Q: What are the two sequences?

A: The target, a predicted transcriptional regulator from Coprococcus catus or possibly one domain of it, is: MDHSESPIILRLKKATTELLLLSLLDEEDMYGYQLASEIKQRSHELCACKETSLYPILNRLLEKDLVSTSNVVTEKKKIRVYYHLSKTGKEYYEDMKKNYAAYITTVNNFLKLEV

The starting nanobody is: EVQLVESGGGLVQPGGSLRLSCAASGFTFSSRIMAWFRQAPGKEREFVAESDPGGSPDYGASVVGRFTMSRDDSKNTVYLQMNSLRAEDTAVYYCAATVMRRGGSLDAYWGQGTLVTVSS

Modelled complex:
């Protein structure tokens, strides 16, 4: 049995990837490949996901005006889309981070985990 | 903090070759778009080469076919191999790491530059 991606890790990734994206965009505007790479590097691969998995999340954030985009045309005439955390997005991120902290503290206590 | 340190500049004869290096730190290198620019005395800074992660480099028209950019993600280093050098290649060469500033303007973290002089 392959346990490299346990069911709990998969569910936690799905539940938290939005928050990780917001935290990265709070630091710097980034494009999709960059976001995926940063998640992979900073989590030591634990939270890694394919770039294609990020776009549904990013599109939801766009629809809610929590992020915006800027298009950059490269020398090869490729279009690179940078995401920007809006002011409303920053407020949302801070609230979500607070709620996450409270929730995880409660769960850890319930499970009697030492962290 | 972001640091970019160029090396390998010097004096070379026309037709000669040089290899520039740029050691980077303070950011996730493997996902960063890296570039080389140059600035001759009294002229505006000129695009030389750009390396997307995982893609083929782009080159400025004045250097295509003569310069080759490469990157080594394991060493956080980009290189610029400059062949068939000409007098007009004389400039300070800068390594750059691209960054998108708030407001949508593309900018860069810059190194201090390394001087390349092509002279007979």

Q: Where is the site?

A: It spans the target's helical stretch from Y33 to R42, strand residues including V72, R80 and Y82, and loops around E28 and T74. Numbering is sequential along each chain rather than by an antibody scheme. All structures and binding effects here are computed, not measured. Each step makes replacements in the template, the best nanobody so far.

Q: What do R32Y and R102K do?

A: Together they are predicted to weaken binding. In CDR1, R32 forms a salt bridge with target E28, while CDR3's R102 only grazes target D29 and H84. The variant has no reliable pose. Losing the bridge may matter, but neither replacement is isolated.

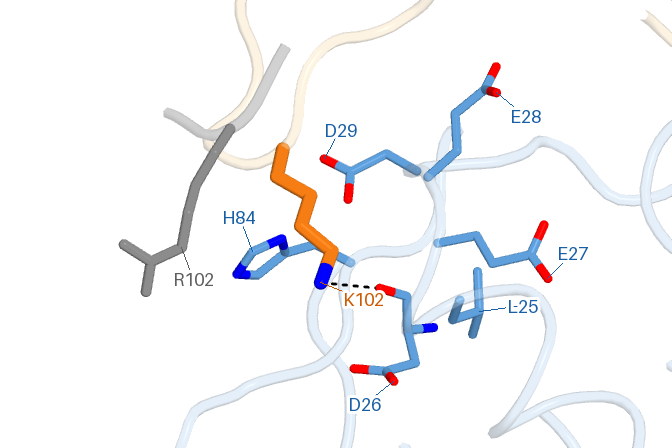
R102K near target E28, D29 and H84, with the old side chain gray, the new one orange and target residues blue. In every panel, a dashed line is a polar contact in that particular model; a bond that most other predictions lack is treated as absent in the text.

Q: And S31L?

A: Predicted binding weakens. This CDR1 serine rests against target Q34 and makes a backbone hydrogen bond to target Y31. Leucine's placement is uncertain, but it may be too bulky beside the helix.

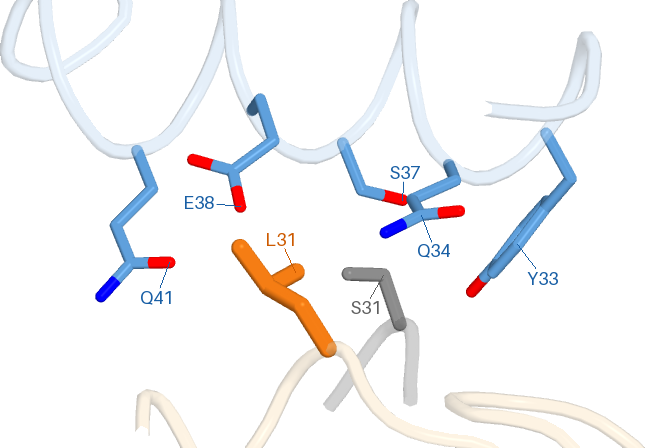
S31L beside target Y33, Q34 and S37.

Q: What about P53L with M100G?

A: The pair is expected to weaken binding. CDR2's P53 lies against target Y33, and CDR3's M100 against target D29 and Y82. No dependable pose emerges; both replacements could loosen their loops.

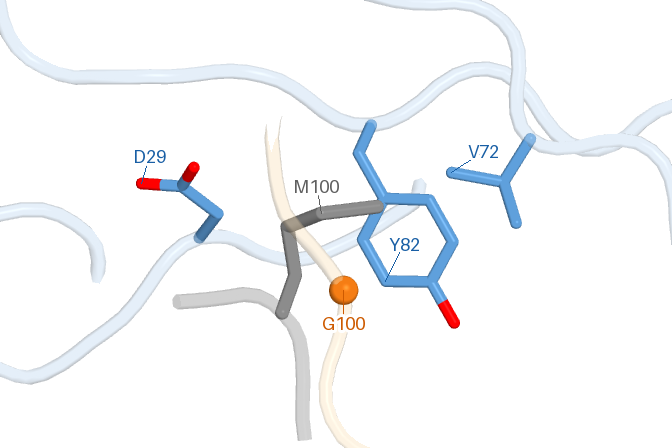
M100G near target D29, V72 and Y82.

Q: How does D52E fare?

A: Predicted binding is about unchanged, so the template stays. CDR2's D52 forms salt bridges with target K78 and R80. The longer glutamate loses K78 but keeps the R80 bridge and adds packing there, perhaps an even trade.

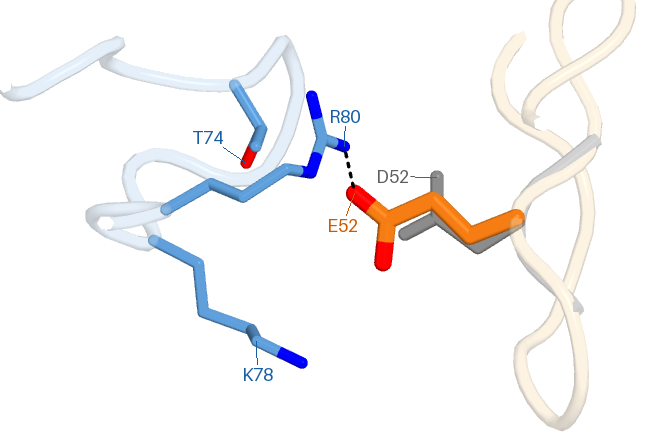
D52E with target T74, K78 and R80.

Q: And P53W with M100Y?

A: Weaker binding is predicted. Large rings replace the side chains touching target Y33, D29 and Y82. Either might crowd the interface, though the pose is too uncertain to tell.

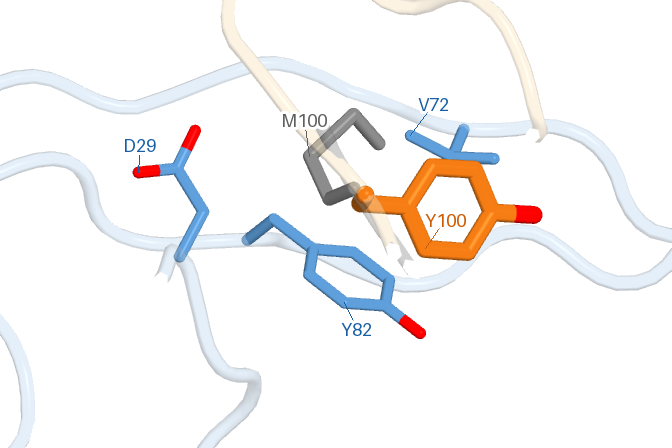
M100Y near target D29, V72 and Y82.

Q: What does E50Y do?

A: It is predicted to weaken binding. CDR2's E50 only brushes target T74, and tyrosine's contacts are unresolved, so contacts explain little. An acid may suit this lysine-rich target loop.

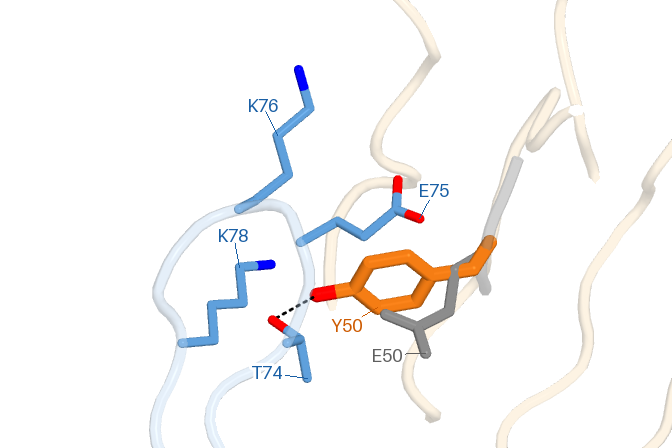
E50Y beside target T74, E75, K76 and K78.

Q: What about T28N with S31V?

A: Modelled binding weakens. CDR1's T28 hydrogen-bonds to target E38 and nestles against it and Q41. Asparagine changes that geometry and valine removes the neighboring serine's hydroxyl, but without a trustworthy pose neither can be singled out.

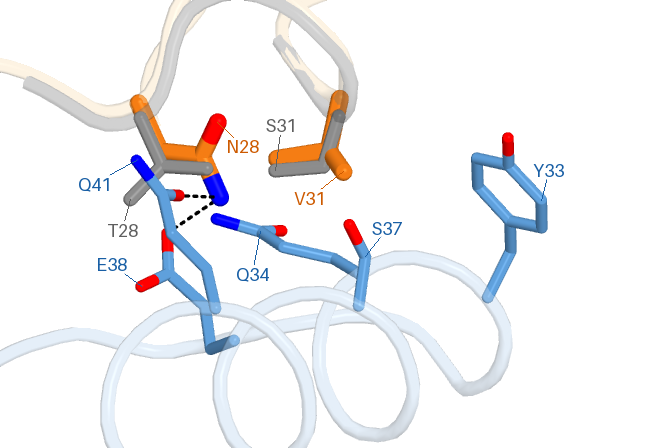
S31V and T28N along target Q34, S37, E38 and Q41.

Q: And I33V?

A: Binding is predicted to stay much the same, and the template keeps isoleucine. Both side chains at this CDR1 position contact target Y31 and R80, so the extra carbon seems dispensable.

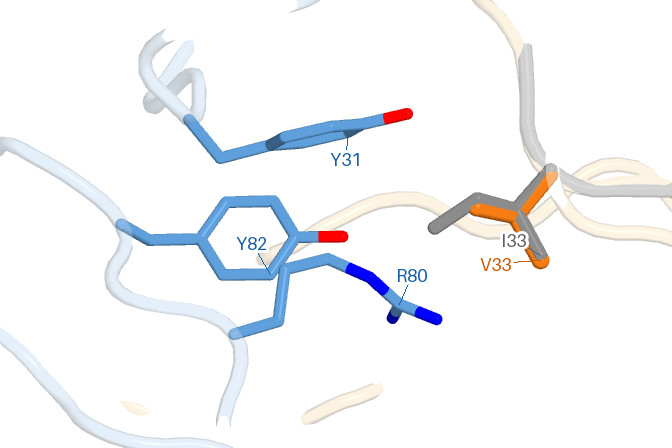
I33V with target Y31, R80 and Y82.

Q: How about S30T with S31Y?

A: They are predicted to weaken binding. CDR1's S30 only skims target Y33, S37 and Q41. The new contacts are uncertain, though tyrosine could crowd the helix, as suspected for leucine.

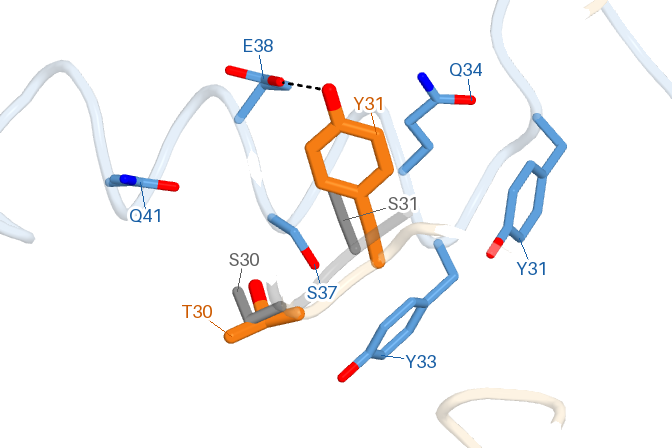
S31Y and S30T near target Y33, Q34, S37 and Q41.

Q: What do G54E and M100A do?

A: They are predicted to strengthen binding, and both enter the template. CDR2's G54 has no steady contact, whereas glutamate reaches target Y33, despite nearing the like charge of target E51. Alanine keeps target Y82 but loses D29, and binder V99 leaves target E28. The added packing may help, but the credit cannot be divided.

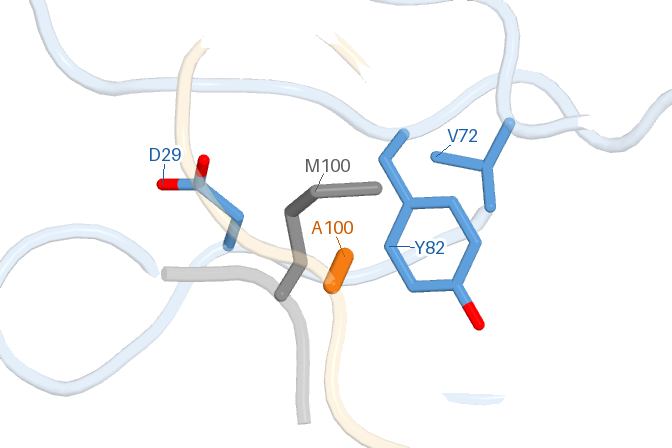
M100A near target D29, V72 and Y82.

Q: And S31R with A100Q?

A: Predicted binding falls sharply. In this template S31 touches target Y31, Y33 and Q34, and A100 touches target Y82. Both become much longer, possibly too long, and the complex cannot be modelled reliably.

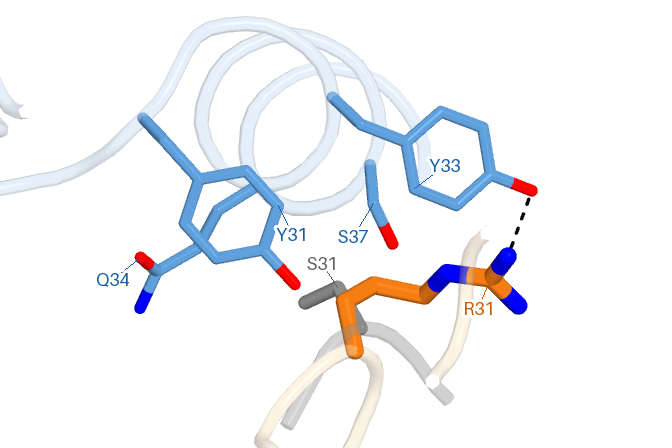
S31R with target Y31, Y33, Q34 and S37.

Q: What about L106E?

A: This is expected to weaken binding. CDR3's L106 makes a hydrophobic contact with target V72. Glutamate's position is unclear, but a charge probably suits that nonpolar partner poorly.

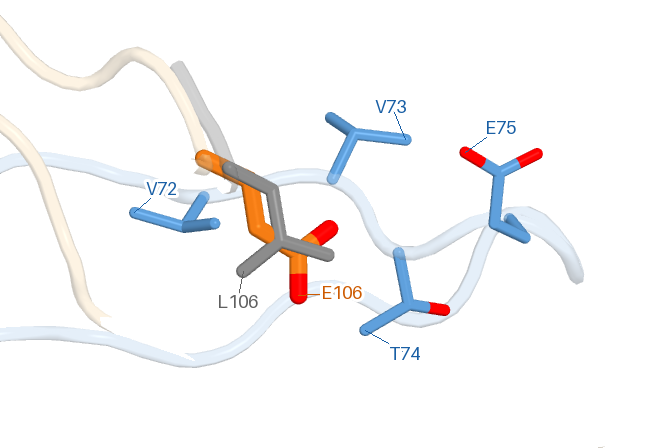
L106E near target V72, V73, T74 and E75.

Q: How do D52S and Y59D fare?

A: They are predicted to strengthen binding greatly, and both are carried forward. Position 52 trades its salt bridge to target R80 for a hydrogen bond, while position 59 loses a backbone hydrogen bond to target K76. Binder E50 now meets K76, and binder S31 shifts from target Y31, Y33 and Q34 to hydrogen-bond with S37 and touch E38. The gain may come from this resettling, with neither replacement isolated.

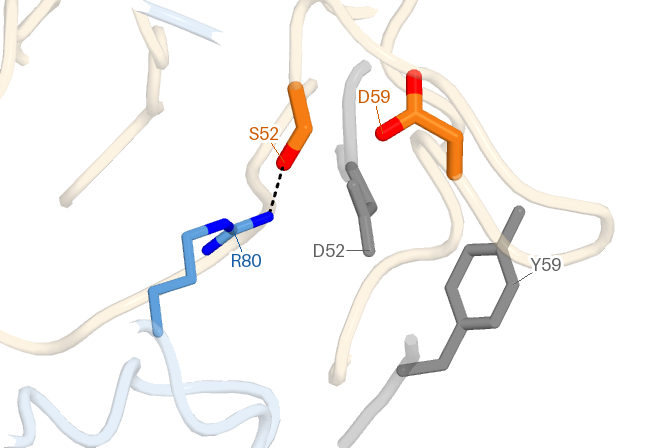
D52S and Y59D, shown with target R80.

Q: And I33Y with R102Y?

A: A large loss of binding is predicted. I33 fits against target Y31 and R80, and R102 now hydrogen-bonds to target H84. Crowding or loss of that bond could be responsible, but the pose is unreliable.

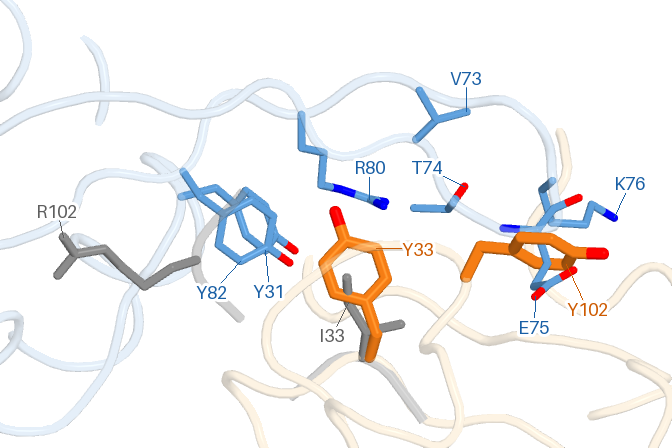
R102Y and I33Y, laid onto the earlier design's pose, with target Y31, T74, R80 and Y82.

Q: What does E54W do?

A: It is predicted to weaken binding severely. By now E54 touches target Y31 and Y33, hydrogen-bonds to Y31 and forms a salt bridge with target R80. Tryptophan finds no convincing placement, plausibly because it adds bulk and removes the charge.

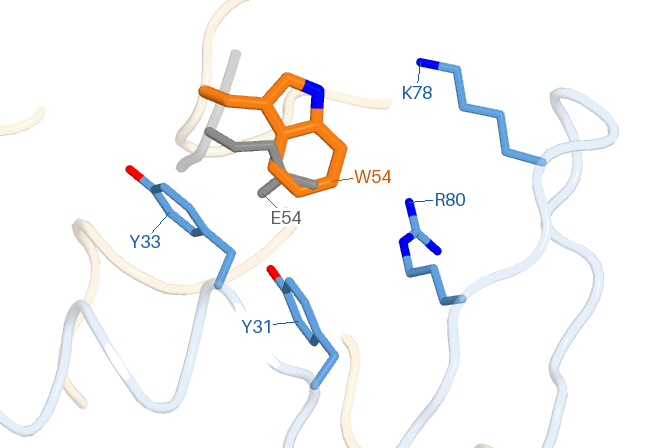
E54W among target Y31, Y33, K78 and R80.

Q: What about E50G with G104L?

A: Modelled binding is far weaker. Glycine removes the side chain resting on target K76, while CDR3's G104 lies just off target S70, N71 and V72, where leucine may not fit. The uncertain pose leaves both explanations open.

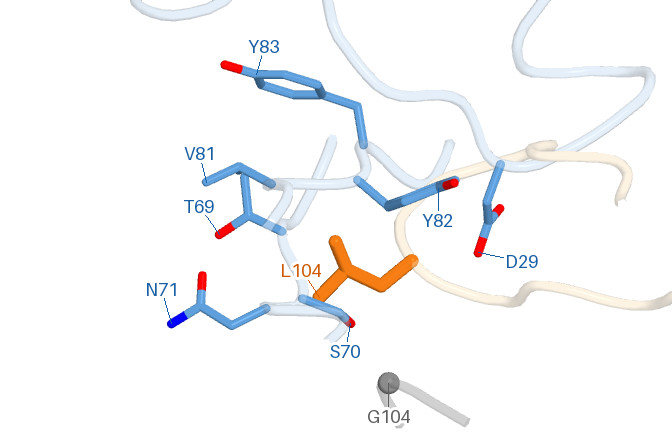
G104L, laid onto the earlier design's pose, near target S70, N71 and Y82.

Q: And E54K with G103S?

A: These are expected to weaken binding greatly. Lysine reverses the charge paired with target R80, while CDR3's G103 has only a glancing contact with target S70. Repulsion is plausible, but there is no firm pose, and serine may contribute.

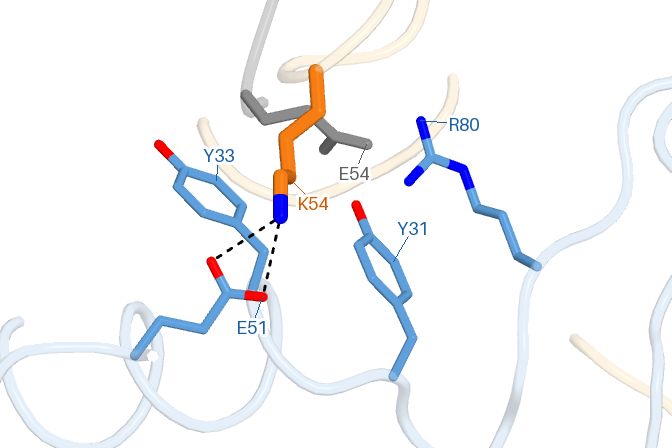
E54K with target Y31, Y33, E51 and R80.

Q: How does E50R fare?

A: Predicted binding drops steeply. A positive side chain replaces the acid beside target K76. Its contacts are unresolved, but with tyrosine and the glycine-containing pair also faring poorly, a preference for negative charge seems likely.

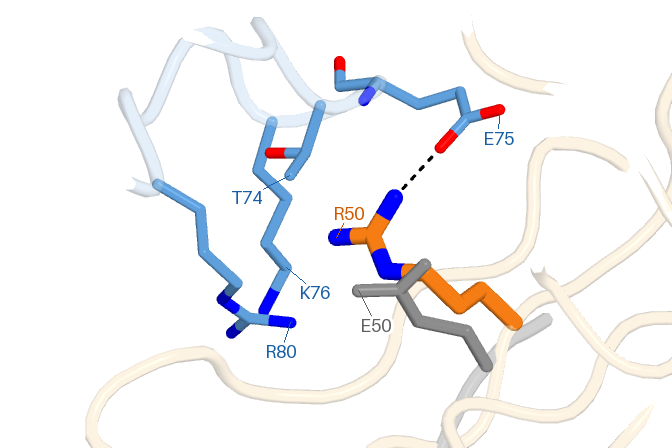
E50R near target T74, E75, K76 and R80.

Q: What about T98L?

A: It is predicted to strengthen binding and joins the template. In CDR3, threonine grazes target E28, while leucine grazes target T74. Binder E50 gains packing and a hydrogen bond with T74, so the benefit may be indirect.

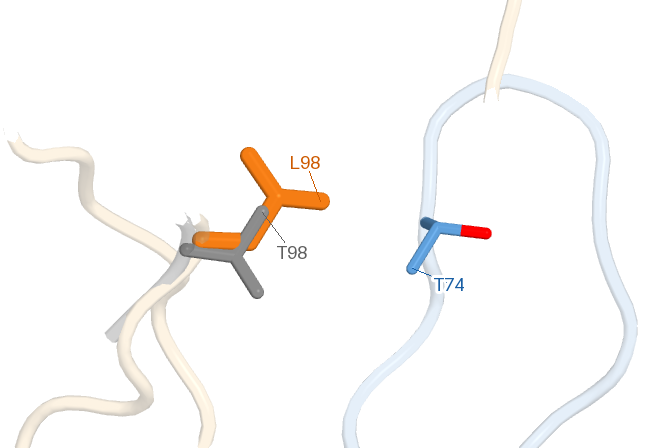
T98L with target T74.

Q: Which design is best overall?

A: The one carrying D52S, G54E, Y59D, T98L and M100A. It is predicted to bind far more strongly than the start, with a confidently modelled interface.

Its sequence is: EVQLVESGGGLVQPGGSLRLSCAASGFTFSSRIMAWFRQAPGKEREFVAESSPEGSPDDGASVVGRFTMSRDDSKNTVYLQMNSLRAEDTAVYYCAALVARRGGSLDAYWGQGTLVTVSS

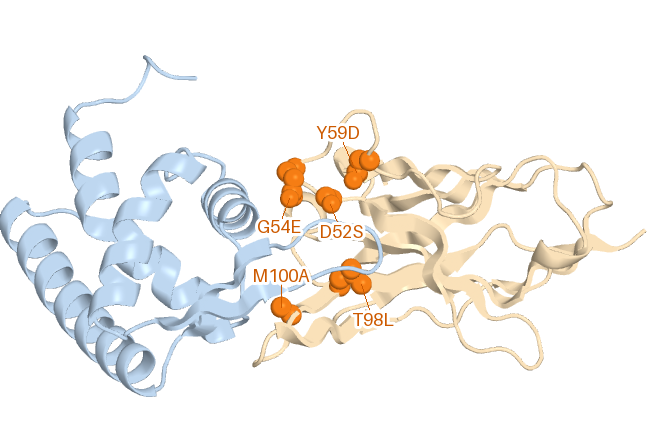
The final complex, with the target pale blue, the binder pale orange and side chains that differ from the start as orange spheres.

Q: What does this target want from a binder?

A: The predictions favor small polar residues against its helix: binder T28 at target E38 and Q41, and binder S31 at target S37 and E38. Around target Y31, Y33 and R80, they favor isoleucine or valine at binder position 33, proline at 53 and glutamate at 54, with serine at 52 in the best design. Binder E50 suits the target's T74 to K76 loop, which framework residues F47 and A61 also touch.

Hydrophobic binder L106 covers target V72, and binder A100 is enough to contact target Y82. Binder R32 pairs with target E28 and binder R102 meets target H84, though neither is varied alone.

The predictions argue against bulk at binder position 31, tyrosine or arginine at 50, tryptophan and probably positive charge at 54, and an acid at 106.